The target is the RBD domain of human Regulator of G-protein signaling 12.

Target sequence: LFRLDLVPINRSVGLKAKPTKPVTEVLRPVVARYGLDLSGLLVRLSGEKEPLDLGAPISSLDGQRVVLEEK

Starting binder sequence: NSEEEEEEVRELLSDMLAIVMGNPDLIIAIQDRRGNEIFMEALSDDRVKVTIISRRRDERLARYILRFFRERGIRVELILQ

Predicted complex (target, then binder):
Amino acid sequence: LFRLDLVPINRSVGLKAKPTKPVTEVLRPVVARYGLDLSGLLVRLSGEKEPLDLGAPISSLDGQRVVLEEK
Amino acid sequence: NSEEEEEEVRELLSDMLAIVMGNPDLIIAIQDRRGNEIFMEALSDDRVKVTIISRRRDERLARYILRFFRERGIRVELILQ
């Protein structure tokens, strides 16, 4: 389970998915529900400046907090 | 208590349901204003599992969740922890 902070809409959700599923595939339906598009968002781990690898397996996020903010 | 609280919960449940029904391997968790952690996952196209984790049993929330899914023709397995 990891935490996702959707900064543009001031909302936080917990997510768990199949461990090998790419991050982009997990995040896309969640952001789409709120009218957002990943291509316009900076996706990073909380406390880090570098964008995270959206092709990484979702298990790499376990216990982490991910921040989505507008570019 | 208020219509505002019920509307907020309805909005949370609606968002969670849309997300999990489009992604049946996904579990989503959202906290309501009372601090209840609500987990949802799809078991099938007409069946969901909802788990509520709370410090105090919230019978109003439990009843509302049952009504929410009944109104939509979706079977719910509700777990209170």

All structures and effects on binding described here are predicted by a computer model, not measured in a laboratory.

## Step 1: Positions 14, 18 and 45

In the starting binder, Ser14 grazes target Arg33, Ala18 rests against it, and Asp45 has no stable target contact. What follows from changing Ser14 to Asp, Ala18 to Glu and Asp45 to Lys?

Prediction: The set is computed to be neutral, so the starting design remains the parent sequence, the base for further changes. Salt bridges form from Glu18 to target Arg33 and from binder Asp25 to target Lys21, without evident benefit.

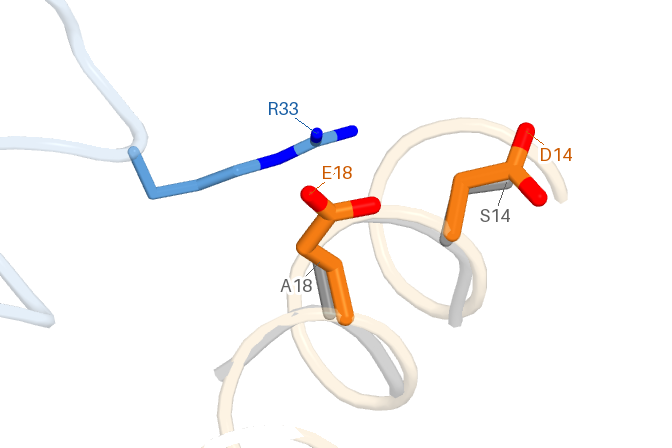
Ala18 to Glu and Ser14 to Asp beside target Arg33, with old side chains gray, new ones orange and target residues blue. Each close-up shows one of several predicted models, with close polar atoms joined by dashes; the discussion ignores those that don't recur across predictions.

## Step 2: Position 29

Ala29, in the binder's first strand, lies against target Gly14, and their backbones share a hydrogen bond. What does Ala29 to Val do?

Prediction: The change is computed to be unfavorable and is dropped. Valine keeps both contacts, which leaves the loss unexplained, though its branched side chain may fit poorly so near the target's strand.

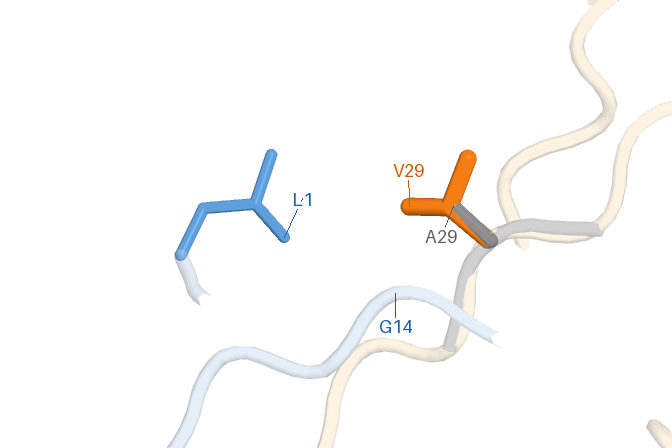
Ala29 to Val, with target Leu1 and Gly14.

## Step 3: Positions 26 and 54

Binder loop residue Leu26 touches target Leu15 and Ala17, while Ser54 makes no lasting contact. How do Leu26 to Ile and Ser54 to Gly fare?

Prediction: Computed to be slightly favorable, both enter the parent sequence. Ile26 leans on target Val26 instead, and binder Asp25 gains packing and a salt bridge with target Lys21. The loop may sit better, but neither change is tested alone.

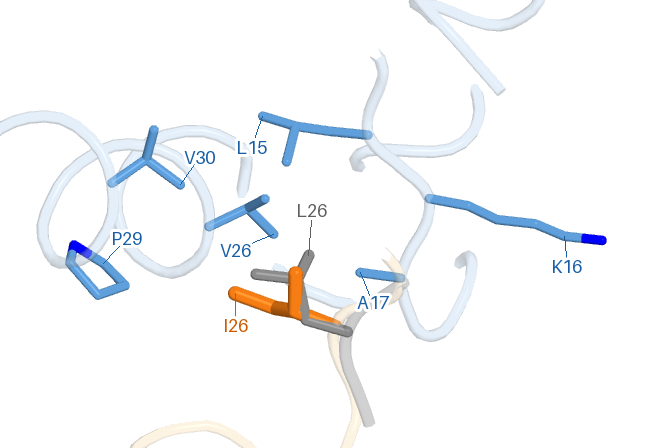
Leu26 to Ile among target Leu15, Ala17 and Val26.

## Step 4: Positions 27, 29 and 80

Binder Ile27 and Ala29 touch target Lys16 and Gly14, respectively, and bond to their backbones; Leu80 has no regular target partner. What about Ile27 to Val, Ala29 to Ser and Leu80 to Gln?

Prediction: The combination is computed to be favorable, and all three are carried forward. Both backbone bonds survive, the packing at these positions goes, and Ser29 adds a hydrogen bond to the backbone of target Gly14. No single change can take the credit.

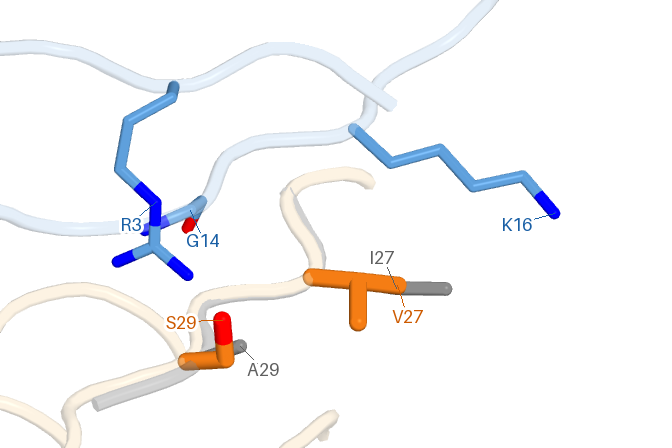
Ala29 to Ser and Ile27 to Val, with target Arg3, Gly14 and Lys16.

## Step 5: Positions 25 and 37

Binder Asp25 lies against target Lys21 in a salt bridge, and binder Glu37 pairs with target Arg3. What is the effect of Asp25 to Trp with Glu37 to Phe?

Prediction: It is computed to be strongly unfavorable, and the parent sequence stands. Trp25 still touches Lys21 and Phe37 brushes Arg3, but both salt bridges vanish, as does binder Ser29's side-chain bond. These basic target residues probably prefer acidic partners.

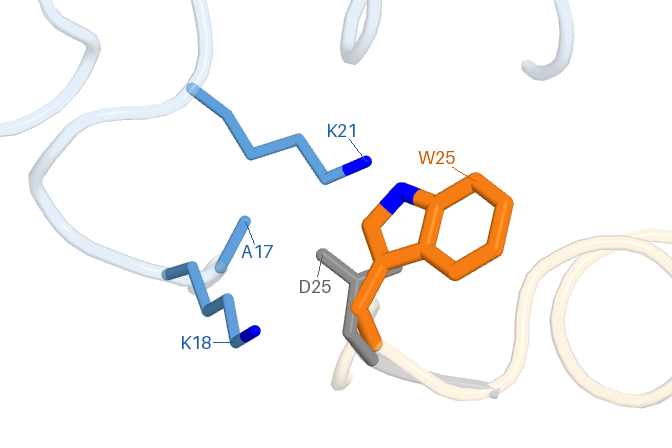
Asp25 to Trp near target Ala17, Lys18 and Lys21.

## Step 6: Positions 14, 25 and 29

Binder Ser14 skims target Arg33, Asp25 pairs with target Lys21, and Ser29 bonds to target Gly14. What comes of Ser14 to Gln, Asp25 to Trp and Ser29 to Val?

Prediction: Together they are computed to be highly unfavorable, and none is kept. Trp25 contacts target Lys18 and Lys21 and gains a backbone bond to Lys18, yet the salt bridges from binder positions 25 and 37 disappear. Lost charge pairing and Val29, already costly alone, plausibly outweigh the new contacts.

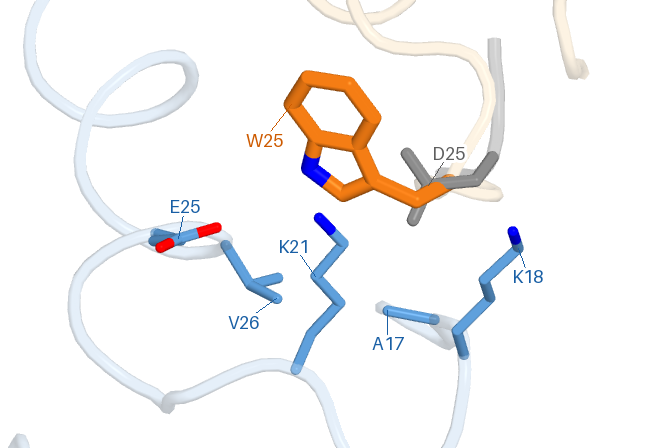
Asp25 to Trp, with target Lys18, Lys21 and Glu25.

## Step 7: Position 29

Binder Ser29 bonds to target Gly14 through both backbone and side chain. What happens on returning Ser29 to Ala?

Prediction: The reversal is computed to be neutral, so Ser29 stays. Alanine keeps the backbone bond and nestles against Gly14, while binder Phe39 reaches target Leu1. Small size seems to matter more than the hydroxyl, so serine alone is unlikely to explain step 4.

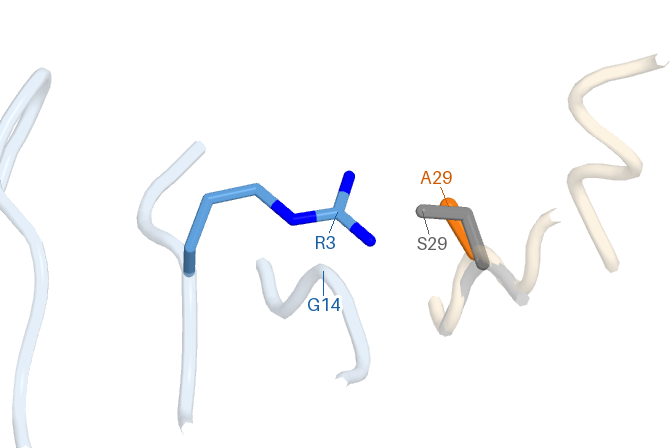
Ser29 to Ala beside target Arg3 and Gly14.

## Step 8: Positions 23, 26 and 29

Binder Asn23 and Ile26 rest on target helix residues Pro29 and Val26, respectively, and Ser29 bonds to target Gly14. How does the design respond to Asn23 to Tyr, Ile26 to Arg and Ser29 to Leu?

Prediction: This set is computed to be very unfavorable and is discarded. The binder cannot be placed reliably, so its contacts are unknown. Crowding at position 29 or charge at position 26 could be responsible.

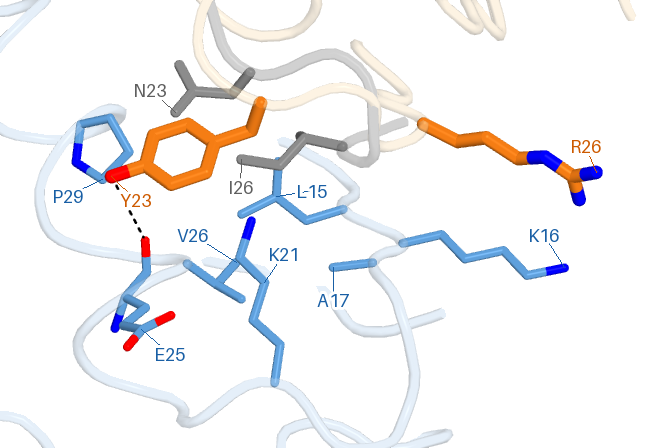
Ile26 to Arg and Asn23 to Tyr, with target Leu15, Val26 and Pro29.

## Step 9: Position 65

Ile65, in the binder's second helix, has no persistent contact with the target. What does Ile65 to Val bring?

Prediction: The change is computed to be slightly favorable and joins the parent sequence. Val65 also lacks a target partner, although binder Ser14 now hydrogen-bonds to target Arg33. Any effect is presumably indirect.

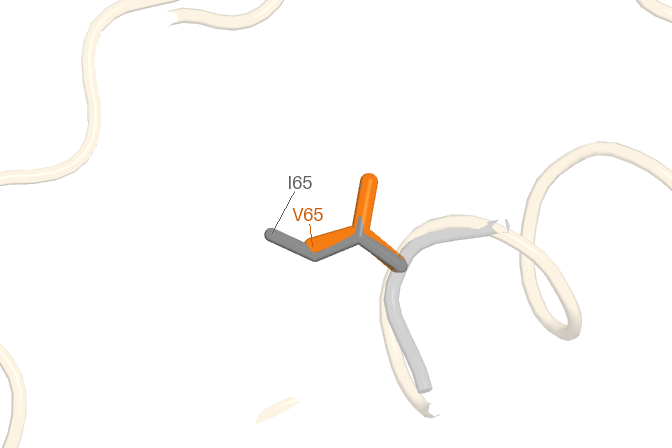
Ile65 to Val, with no target residue near enough to draw.

## Step 10: Positions 15, 27 and 29

Binder Asp15 forms salt bridges with target Arg11 and Arg33 and a hydrogen bond with Tyr34. Binder Val27 and Ser29 pair with target Lys16 and Gly14. What results from Asp15 to Trp, Val27 to Trp and Ser29 to His?

Prediction: The parent sequence is retained, as the trio is computed to be strongly unfavorable. No dependable arrangement of the complex emerges. Removing the acid at 15 and enlarging residue 29 are both plausible causes.

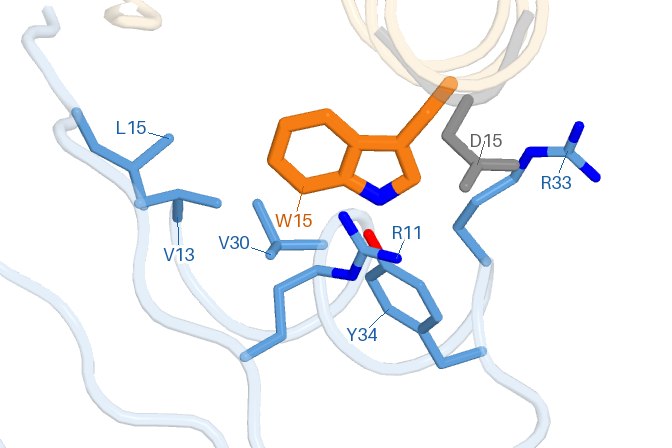
Asp15 to Trp among target Arg11, Arg33 and Tyr34.

## Step 11: Position 27

Binder Val27 meets target Lys16 through a backbone hydrogen bond. How does Val27 to Tyr compare?

Prediction: Tyrosine is computed to be about equivalent, and Val27 remains. Tyr27 preserves the bond and adds packing against Lys16, suggesting that the backbone does most of the work here.

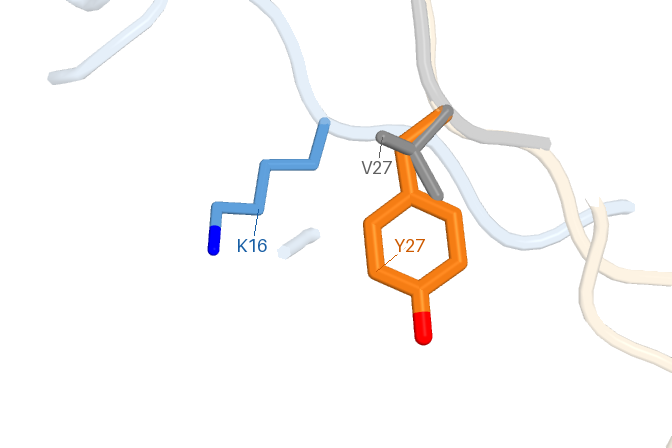
Val27 to Tyr beside target Lys16.

## Step 12: Positions 26 and 30

Binder Ile26 contacts target Val26, and binder Ile30 contacts target Val13. What do Ile26 to Tyr and Ile30 to Ala do together?

Prediction: The pair is computed to be neutral and is not adopted. Tyr26 spreads over target Leu15, Ala17, Val26, Pro29 and Val30, and bonds to the backbone of Glu25 and Val26. However, Ala30 scarcely reaches the target, and binder Ser14 and Asp15 lose their respective links to target Arg33 and Arg11. Gains and losses may cancel.

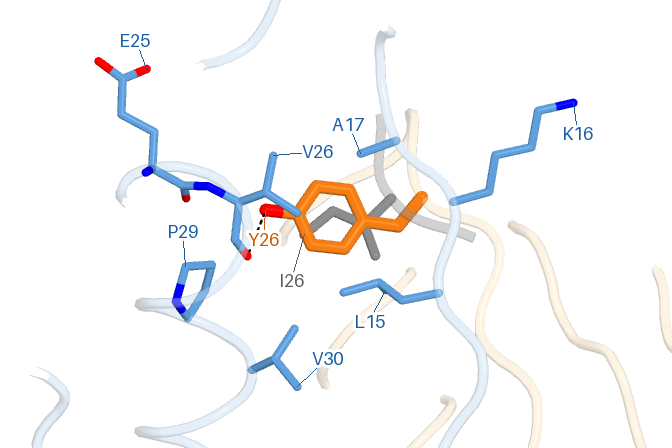
Ile26 to Tyr, with target Leu15, Ala17, Glu25, Val26, Pro29 and Val30.

## Step 13: Positions 15, 28 and 29

Binder Asp15 engages target Arg11, Arg33 and Tyr34; Ile28 sits on target Val13 and Leu15; Ser29 bonds to target Gly14. What follows from Asp15 to Asn, Ile28 to Trp and Ser29 to Leu?

Prediction: Computed to be highly unfavorable, these changes are left behind. The binder's placement is too uncertain to read contacts. Bulkier side chains may obstruct strand pairing, and asparagine lacks the charge to complement the arginines.

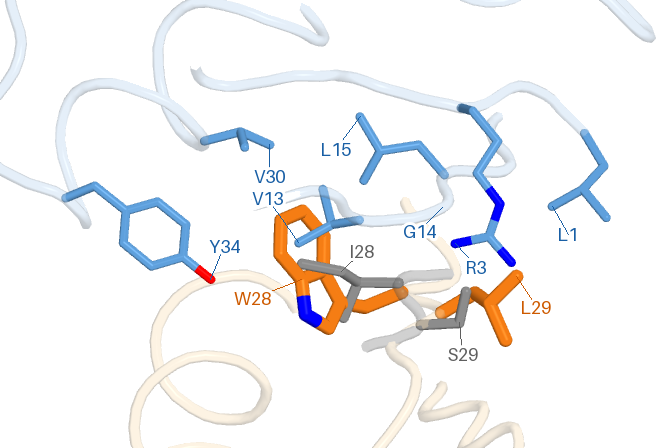
Ile28 to Trp and Ser29 to Leu near target Val13, Gly14 and Leu15.

## Step 14: Positions 27 and 29

Binder Val27 and Ser29 hydrogen-bond to the target's backbone at Lys16 and Gly14. What about Val27 to Trp with Ser29 to Asp?

Prediction: The result is computed to be very unfavorable, leaving the parent sequence intact. The backbone bonds persist, and Trp27 lies against target Lys16 and Ala17. Asp29 forms a salt bridge with target Arg3, but binder Glu37 loses its own, and binder Asp15 loses target Arg11. The new charge pair may merely displace an existing one, though Trp27 could also contribute.

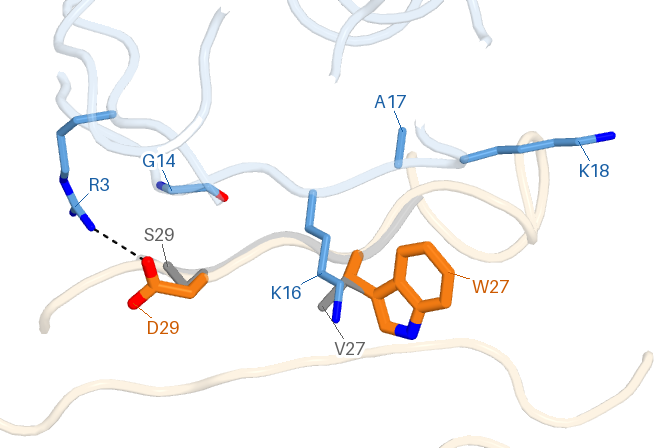
Ser29 to Asp and Val27 to Trp, with target Arg3, Gly14, Lys16 and Ala17.

## Step 15: Positions 25 and 28

Binder Asp25 pairs with target Lys21 and now also touches Lys18, bonding to its backbone. Binder Ile28 covers target Val13 and Leu15. How do Asp25 to Trp and Ile28 to Ser fare?

Prediction: They are computed to be strongly unfavorable, and neither is retained. Trp25 only rests against Lys21, and Ser28 hardly meets the target. Losing both a salt bridge and hydrophobic packing probably outweighs new contacts from binder Ser29 and Ile30.

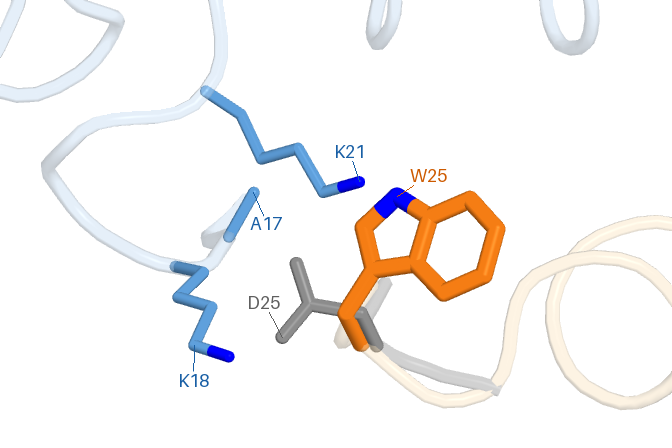
Asp25 to Trp beside target Ala17, Lys18 and Lys21.

## Step 16: Positions 14 and 26

Binder Ser14 hydrogen-bonds to target Arg33, while Ile26 leans on target Val26. What is the effect of Ser14 to Gln and Ile26 to Lys?

Prediction: This pair is computed to be highly unfavorable and is set aside. Both new residues make only glancing contact. The binder also loses Asn23's packing, Asp25's salt bridge and Ser29's side-chain bond. Lysine may suit this largely nonpolar patch poorly, but a cost from Gln14 cannot be excluded.

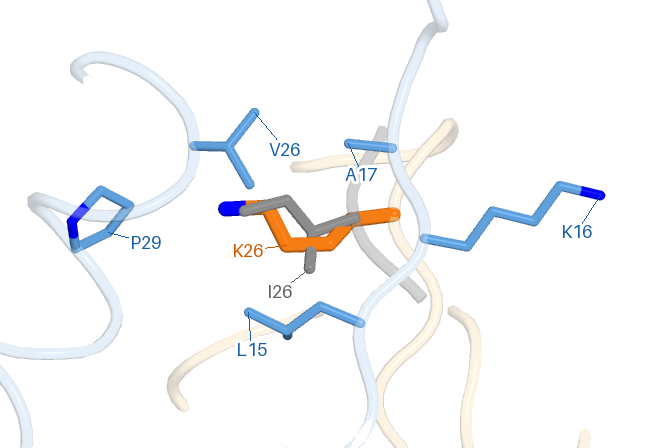
Ile26 to Lys among target Lys16, Ala17, Val26 and Pro29.

## The final design and what the target wants

The best design carries Leu26 to Ile, Ile27 to Val, Ala29 to Ser, Ser54 to Gly, Ile65 to Val and Leu80 to Gln. It is computed to be far more favorable than the start, with a confidently predicted interface.

Final binder sequence: NSEEEEEEVRELLSDMLAIVMGNPDIVISIQDRRGNEIFMEALSDDRVKVTIIGRRRDERLARYVLRFFRERGIRVELIQQ

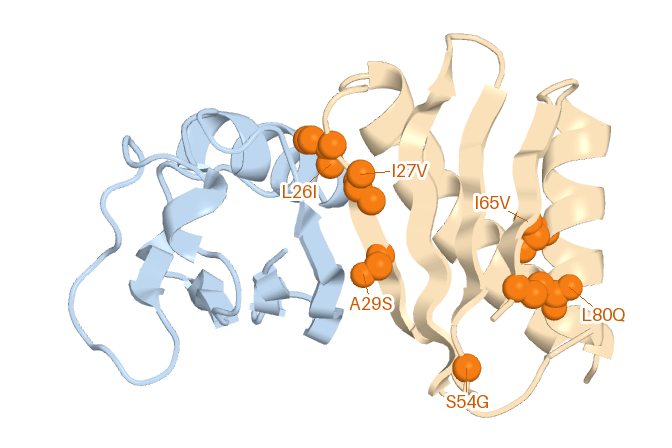
The final complex, with the target pale blue, the binder pale orange and side chains that differ from the start as orange spheres.

The predictions favor a binder strand whose backbone pairs with target Gly14 and Lys16. Binder position 29 does best with small alanine or serine, whereas position 27 accepts valine or tyrosine. Hydrophobic Ile28 and Ile30 cover target Val13, with Ile28 also reaching Leu15.

Around that strand, they favor keeping acids opposite the target's basic residues: binder Asp15 for Arg11 and Arg33, Asp25 for Lys21, and Glu37 for Arg3. Binder position 26 suits an uncharged side chain that packs well, such as isoleucine or possibly tyrosine. Binder Ser14, Ala18, Ile19 and Asn23 complete the contact with the target's helix.

The predictions argue against enlarging binder residue 29, removing those acids, placing a positive charge at 26, or exchanging Ile28 for a much larger or a small polar residue. Of these, only valine at 29 is tested alone; the other warnings are inferred from combined changes.